Student: The target is a Nudix hydrolase domain-containing protein from Actinomyces: MTGAPGSIDRATDRRTERTDGAGTPAVPGRLTSDGRHPVLVPEDWDQYLNASEWSLGGDGLPFRTAARVLVVTRKADMLLLVGHDAADPDHTWVFTPGGGLRPGEDPRAGAVRELAEESGIDVAPSDLEGPVAHREAVFRFATVTCRQDEIFFLLRLPARCPVDRESWTDLERDVVDSIAWWSPHDLRVAQESGREIYPVRLPALAEELAAGWSGEPIDFTDPMDADILTELTVSRPNVPSQPAQGCR

The starting design is a 70-residue minibinder: SLEELEKEMSKLEWKLFKLYFKNNGNKEKQKIINEKLQEFKRAYFRYPDDEEKLREVVEEMKRVIEEFEQ

Structure prediction before any mutation:
Amino acid sequence: MTGAPGSIDRATDRRTERTDGAGTPAVPGRLTSDGRHPVLVPEDWDQYLNASEWSLGGDGLPFRTAARVLVVTRKADMLLLVGHDAADPDHTWVFTPGGGLRPGEDPRAGAVRELAEESGIDVAPSDLEGPVAHREAVFRFATVTCRQDEIFFLLRLPARCPVDRESWTDLERDVVDSIAWWSPHDLRVAQESGREIYPVRLPALAEELAAGWSGEPIDFTDPMDADILTELTVSRPNVPSQPAQGCR
Amino acid sequence: SLEELEKEMSKLEWKLFKLYFKNNGNKEKQKIINEKLQEFKRAYFRYPDDEEKLREVVEEMKRVIEEFEQ
Repeated sequence: MTGAPGSIDRATDRRTERTDGAGTPAVPGRLTSDGRHPVLVPEDWDQYLNASEWSLGGDGLPFRTAARVLVVTRKADMLLLVGHDAADPDHTWVFTPGGGLRPGEDPRAGAVRELAEESGIDVAPSDLEGPVAHREAVFRFATVTCRQDEIFFLLRLPARCPVDRESWTDLERDVVDSIAWWSPHDLRVAQESGREIYPVRLPALAEELAAGWSGEPIDFTDPMDADILTELTVSRPNVPSQPAQGCR
Repeated sequence: SLEELEKEMSKLEWKLFKLYFKNNGNKEKQKIINEKLQEFKRAYFRYPDDEEKLREVVEEMKRVIEEFEQ
């Protein structure tokens, strides 16, 4: 299980102190010889992130696609997890069931699998409405700046049901603190008091989702993340791929 | 097989869904993309066991995606 906190503050940008491993002096904005962002991604990034779900993208950040489930009751109670940063256990956040897709895995099937693993709720893919929402997230986890695309499905239940933790992975048991039902009131109060809840818009939408998705796709991307993603794209060096003269 | 078509449709649906958000700032394109998403969903509900019909839907999804990726 991999929690997905919200925005990454640009002020936490690490300075470039290493060469890129190829013996060439580092140039600001260029990737290292092994394809990493030179400031934001340490050499040992893959010790903290499951390599079956994460791979370096063209921006040099570990990237994955994740599928999530908005689980809501008729009274707009939501099923959510509380987790913490493995590198900073006092930094906690509240987030939806879900996680990274396996290679080639259908997003709806991945959402069903993750929900069952994290909560014990076992549903057919056809029980999920959607996809209803999308989030492009940039966040720090275990000292690594990561990026993920999240696709959200909706599961509407008549009432709260029992959940269990028996199928949690070792990582989930290490970084996930709880899974619980939250009333819409408690969610709004918690967020107003400073609790990090992801997606950020979720408390404001719980009652609407419980009443039925309008059919209009929801953009859960935090505006701060959108600005960061745009800046990363613009400031990346163009990597030439043209071969030497005289080759095909 | 029917299972292979359903998996392909889900992947294409996700692709088209992402194109909706790539067109933030262009409500006219977003409306067209969302109308296609709903059209494909309705076609699947109408013909869930009709392999030939679902192949036609898959090919149409591919054409729409290609058009908006230009």

Where do they meet?

Tutor: The binder's first helix lies across target strand residues Val132 to His134 and Ile151, and the loops bearing Asp106, Pro131 and Gly215 to Asp219. Its second helix also reaches that last loop. All structures and outcomes here are computed, not measured.

Student: Binder Lys11 has no steady contact, Phe17 rests on target Pro131 to His134 and Pro217, and binder loop residue Asn24 hydrogen-bonds to Asp219. What does K11R/F17Y/N24D do to affinity?

Tutor: Predicted affinity falls sharply, and no reliable pose emerges. Asp24 might repel target Asp219, but this mutant cannot separate the three effects.

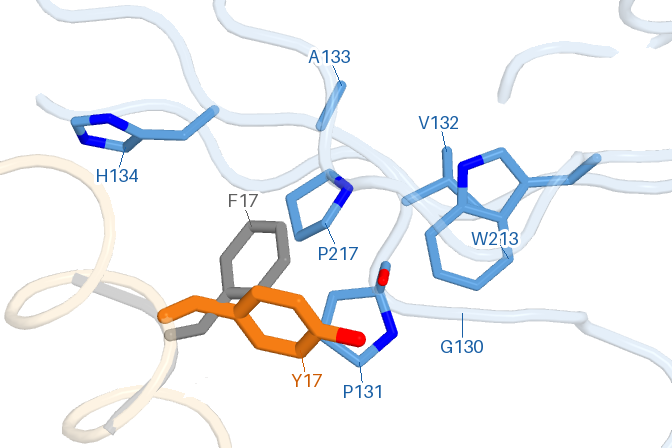
F17Y overlaid on the earlier pose near target Pro131 to His134 and Pro217, with the old side chain gray, the new orange and target residues blue. Each close-up shows one of several predicted models, with close polar atoms joined by dashes; the text follows the consensus of the predictions, so the two can differ.

Student: Glu13, in the binder's first helix, lies against target Pro131. Does E13L favour binding?

Tutor: It strongly disfavours predicted binding, leaving the placement uncertain. Leucine removes a negative charge that probably suits nearby target Arg108.

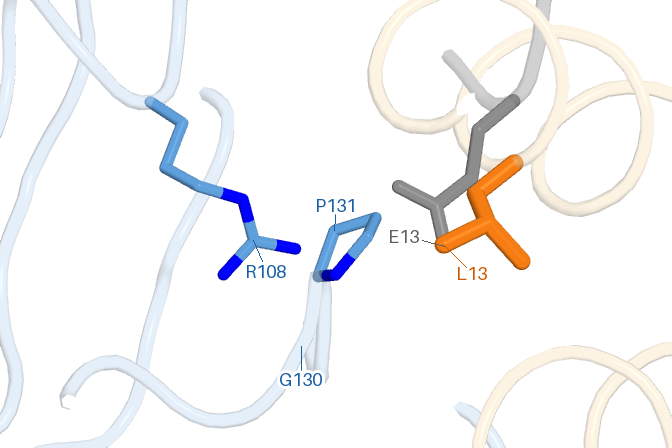
E13L beside target Arg108, Gly130 and Pro131.

Student: Could F17Y alone boost binding, where the ring covers target Pro131 to His134 and Pro217?

Tutor: No, predicted binding drops steeply, with no dependable pose. The added hydroxyl may crowd this patch or be buried without a partner.

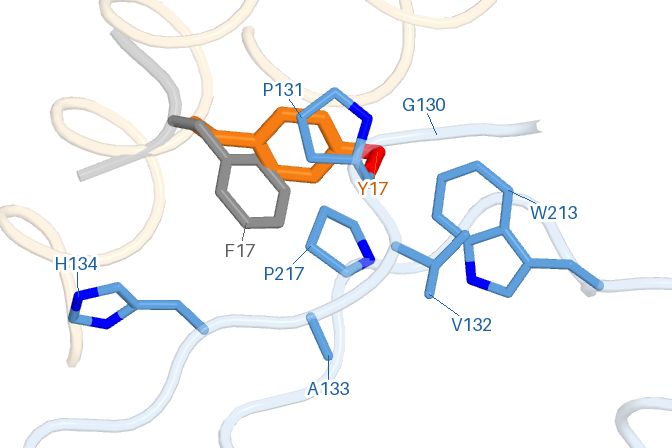
F17Y among target Pro131 to His134, Trp213 and Pro217.

Student: Trp14, on the same helix, touches target Thr65, Pro107, His134 and Ile151. Is W14Y stronger, weaker or unchanged?

Tutor: A stronger binder in the prediction, and now the current lead. Tyr14 keeps those contacts except His134, while binder Phe17 gains Ile151. The smaller ring may let both settle more closely.

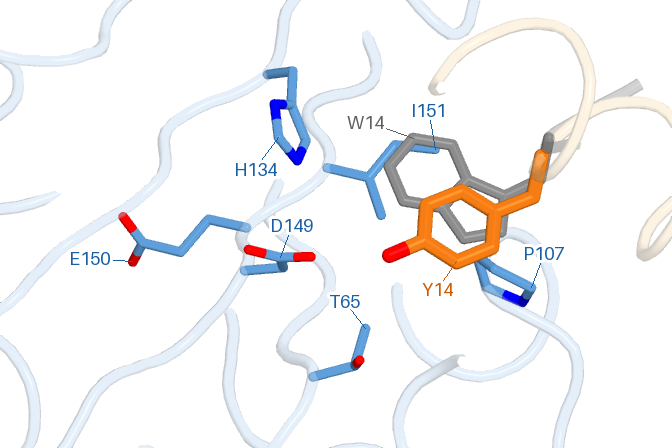
W14Y with target Thr65, Pro107, His134 and Ile151.

Student: Gln38, in the second helix, only grazes target Trp213 and Gly215. How does Q38I alter the current lead's interaction?

Tutor: The modelled interaction is greatly diminished, with no trustworthy pose. Such light contacts do not explain the loss.

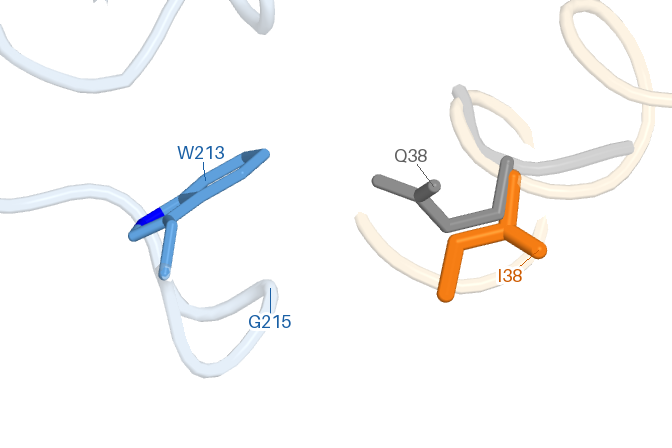
Q38I overlaid on the earlier pose near target Trp213 and Gly215.

Student: Binder Phe17 covers the target strands, Tyr20 leans on target Pro217, and Lys41 brushes target Gly130. What happens with F17V/Y20L/K41S?

Tutor: Predicted affinity falls a long way, and the pose is unresolved. Replacing two rings probably removes much packing surface, though no single mutation can be blamed.

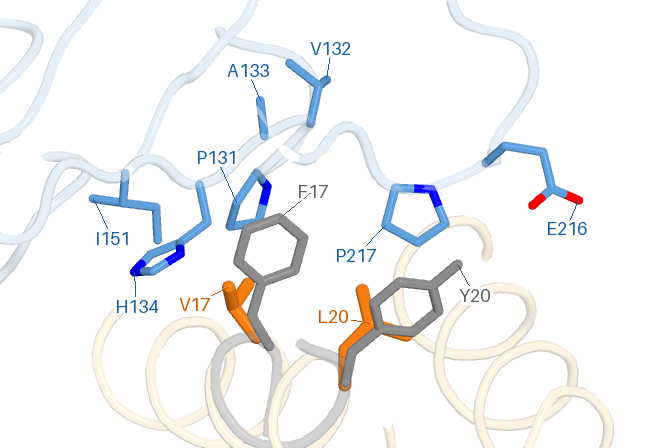
F17V and Y20L near target Pro131 to His134, Ile151 and Pro217.

Student: In the current lead, Glu13 touches target Pro131 and forms a salt bridge with Arg108. Is E13D favourable?

Tutor: It heavily disfavours computed binding, and no clear pose results. Aspartate keeps the charge but is one carbon shorter, so reach seems to matter too.

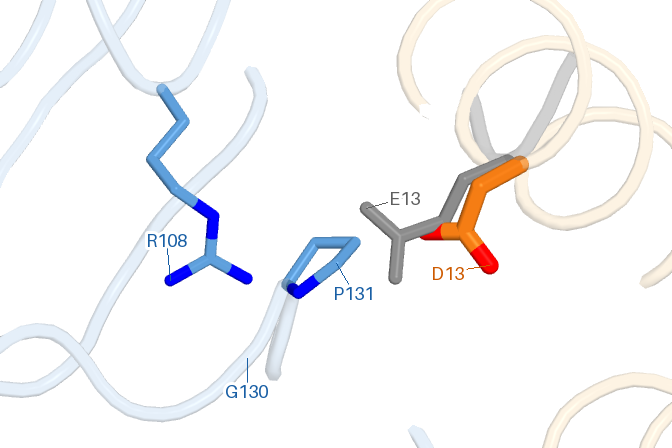
E13D beside target Arg108, Gly130 and Pro131.

Student: Asn34, in the second helix, hydrogen-bonds to the target's Gly215 backbone and touches Pro217. Could N34H help?

Tutor: No, expected binding is much reduced, without a reliable placement. A bulkier ring may not reproduce the amide's bonding geometry.

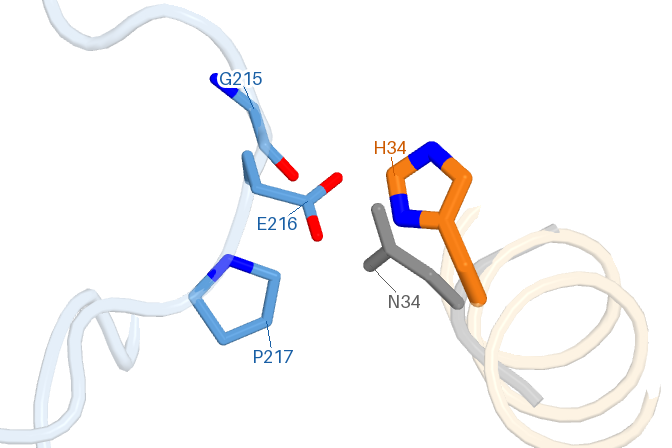
N34H overlaid on the earlier pose near target Gly215, Glu216 and Pro217.

Student: How would you class Y20H, which changes the first-helix ring resting on target Pro217?

Tutor: As a far weaker predicted binder, with an uncertain pose. Aromatic faces stack well against proline, and the smaller, more polar histidine probably does so less well.

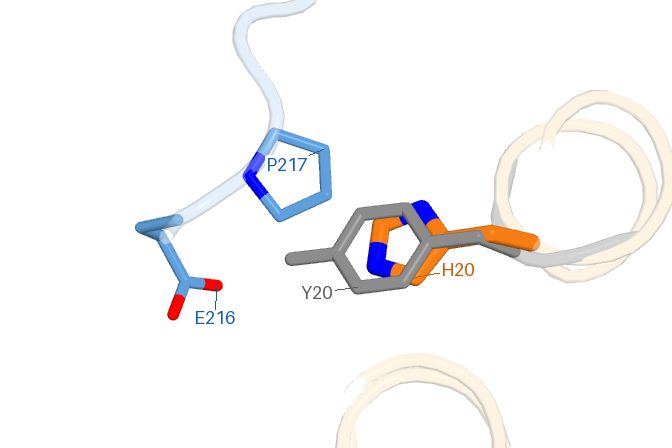
Y20H beside target Glu216 and Pro217.

Student: How does N34E, replacing the amide bonded to target Gly215, alter the interaction?

Tutor: The predicted interaction is severely diminished, and again no pose is secure. Glutamate is longer, cannot donate a side-chain hydrogen bond, and may repel target Glu216.

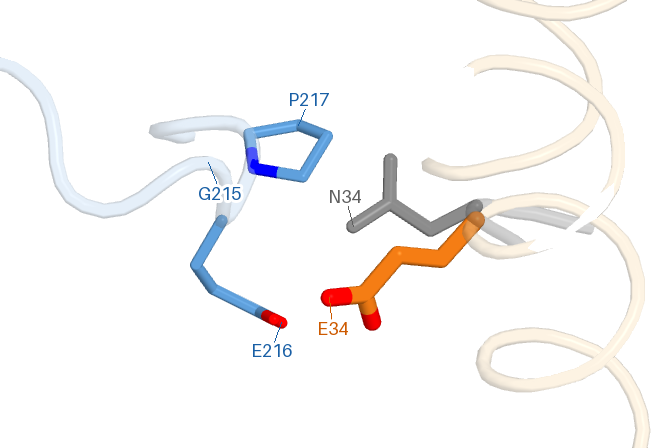
N34E overlaid on the earlier pose near target Gly215 to Pro217.

Student: Phe45, in the second helix, has no steady target contact. What does F45V do to affinity?

Tutor: Predicted affinity rises greatly, making W14Y/F45V the current lead. Val45 has no steady contact either. Binder Tyr14 gains target Pro131 and Phe153, while Ser10, Glu13 and Phe17 lose packing against target Asp106, Pro131 and Ile151, respectively. The effect looks indirect, perhaps through how the helices sit together.

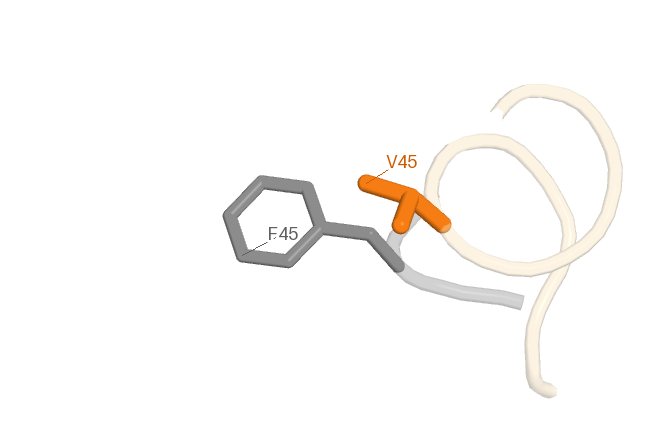
F45V, with no target residue close enough to draw.

Student: Binder Met9 in the first helix and Pro48 in a loop lack steady contacts, while Asn24 bonds to target Asp219. Does M9Y/N24K/P48H favour binding?

Tutor: It strongly favours predicted binding, and all three join the current lead. Lys24 forms a salt bridge with target Asp219, His48 meets target Ser126, and Tyr9 grazes target Arg108. The pose shifts, bringing binder Lys7 and Ser10 against Asp106 and bonding Ser10 to the Arg108 backbone, while Tyr14 leaves Pro131 and Phe153. The new charge pair plausibly helps, but its share cannot be isolated.

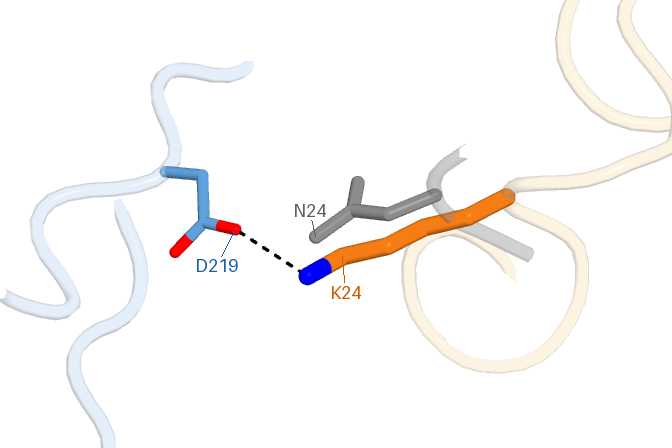
N24K beside target Asp219.

Student: Binder Ser10 now bonds to target Asp106 and Arg108, Phe21 covers His134 and Pro217 to Asp219, and Gln38 skims Trp213 and Gly215. Could S10H/F21S/Q38N boost binding?

Tutor: No, modelled binding drops heavily, with no convincing pose. Losing the Phe21 ring and crowding position 10 could both contribute.

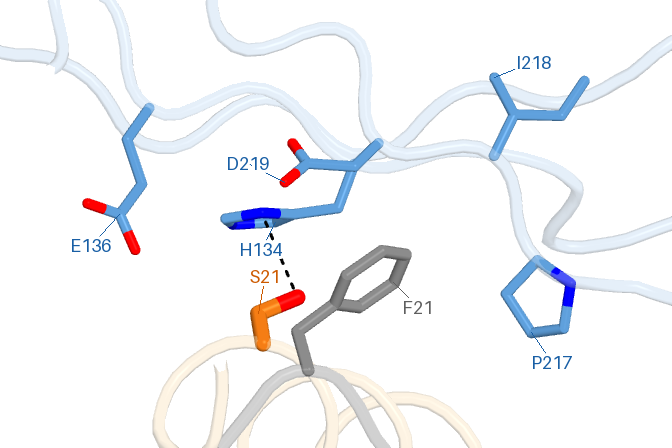
F21S near target His134 and Pro217 to Asp219.

Student: S10Y/N34S/Q38L replaces that serine and glutamine, plus the asparagine bonded to target Gly215. Stronger, weaker or unchanged?

Tutor: Much weaker, by prediction. Tyr10 touches target Arg108 but loses both hydrogen bonds, Ser34 bonds to target Glu216 instead, and Leu38 has no steady contact. Binder Lys7 and Lys11 also leave the Asp106 loop. The lost polar network is a likely cause.

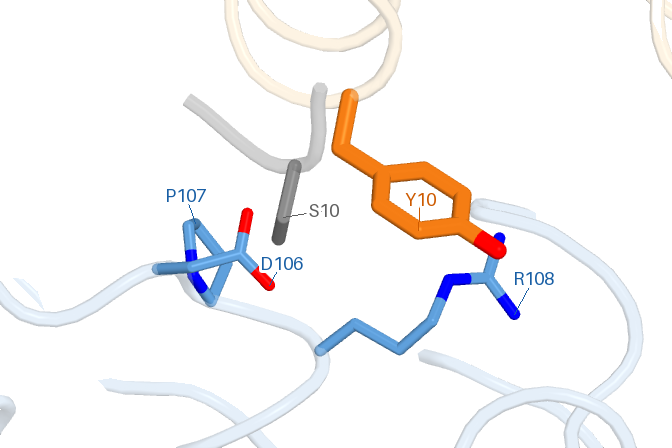
S10Y beside target Asp106, Pro107 and Arg108.

Student: Binder Tyr14 sits against target Thr65, Pro107 and Ile151. How does Y14H change the interaction?

Tutor: The computed interaction is greatly diminished. The pose shifts and His14 keeps only Ile151, suggesting that histidine is too small or polar here.

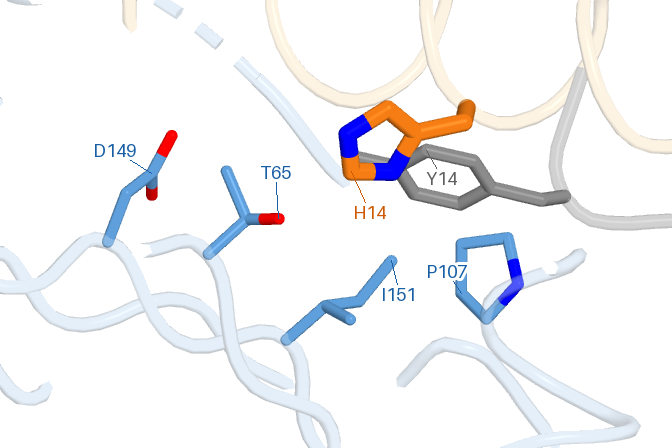
Y14H with target Thr65, Pro107, Asp149 and Ile151.

Student: Binder Ser10 holds target Asp106 and Arg108, Lys11 bonds to the Gly104 backbone and touches Asp106, and Glu13 pairs with Arg108. What about S10L/K11T/E13W?

Tutor: Predicted affinity falls steeply. In a shifted pose, Leu10 touches target Asp106 and Trp13 touches Pro131, while Thr11 has no steady partner. Greasy contacts apparently cannot replace the hydrogen bonds and salt bridge.

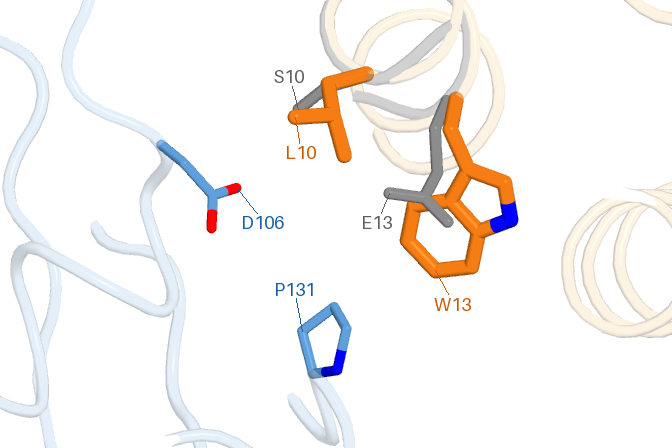
S10L and E13W near target Asp106 and Pro131, with the old binder overlaid on the new pose.

Student: Glu13 still meets target Arg108 and Pro131. Does E13D favour binding in this newer lead?

Tutor: It strongly disfavours predicted binding here too. Asp13 loses the salt bridge and only brushes Pro131, and binder Ser10 loses its bond to the Arg108 backbone. That supports the argument about reach.

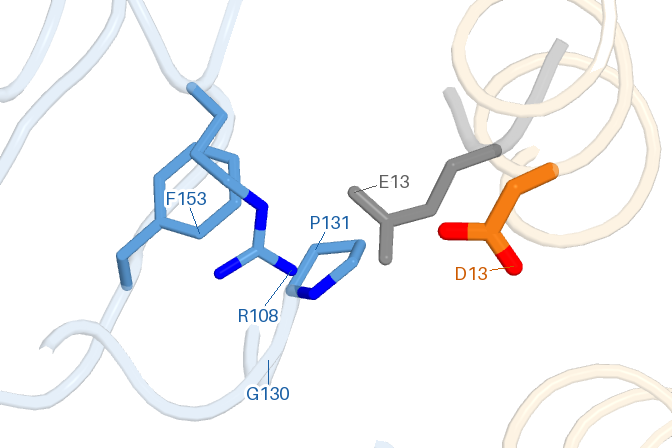
E13D near target Arg108, Pro131 and Phe153.

Student: Could Q38R boost binding, given how lightly glutamine touches target Trp213 and Gly215?

Tutor: No, expected binding is far lower. Binder Arg38 and Lys41 gain hydrogen bonds to the backbones of target Gly215 and Gly130, respectively, but binder Ser10, Lys41 and Tyr44 lose packing against Arg108. Those losses may outweigh the gains.

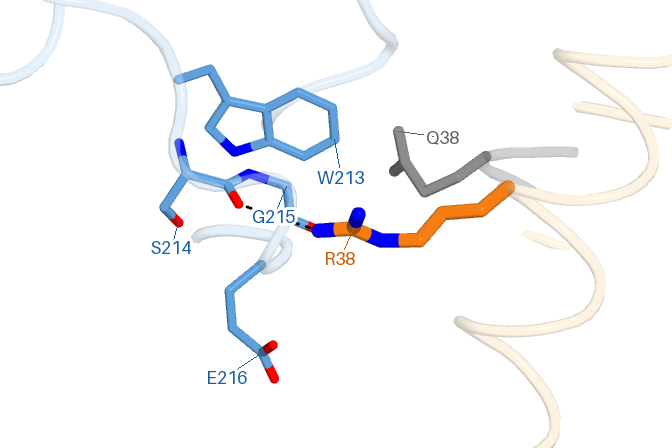
Q38R beside target Trp213 to Glu216.

Student: Which design ranks highest?

Tutor: M9Y/W14Y/N24K/F45V/P48H, predicted to bind far better than the start: SLEELEKEYSKLEYKLFKLYFKNKGNKEKQKIINEKLQEFKRAYVRYHDDEEKLREVVEEMKRVIEEFEQ

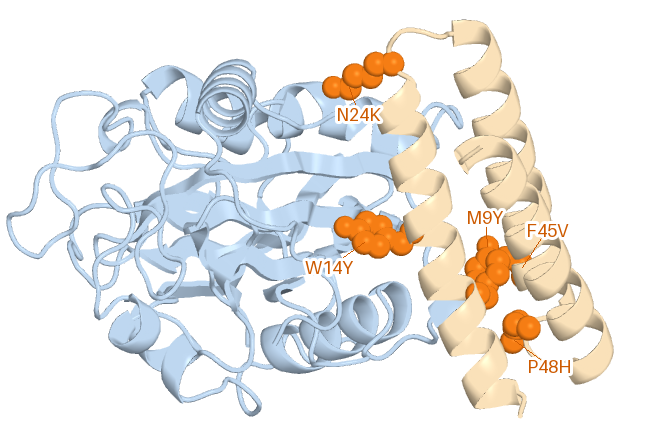
The final complex, with the target pale blue, the binder pale orange and side chains that differ from the start as orange spheres.

Student: What does this target want from a binder?

Tutor: The predictions favour an aromatic face on the first helix: Tyr14 against target Thr65, Pro107 and Ile151, Phe17 across Pro131 to His134, and Tyr20 and Phe21 around Pro217.

Around that face, they favour well-fitted polar groups: a small Ser10 at target Asp106, a full-length Glu13 for Arg108, a positive Lys24 for Asp219, and the Asn34 amide for the Gly215 backbone. On the second helix, they prefer glutamine at 38 and valine over phenylalanine at 45, though direct contacts explain neither.

They argue against adding a hydroxyl at binder position 17, putting histidine at 14 or 20, shortening or neutralising Glu13, and enlarging Asn34.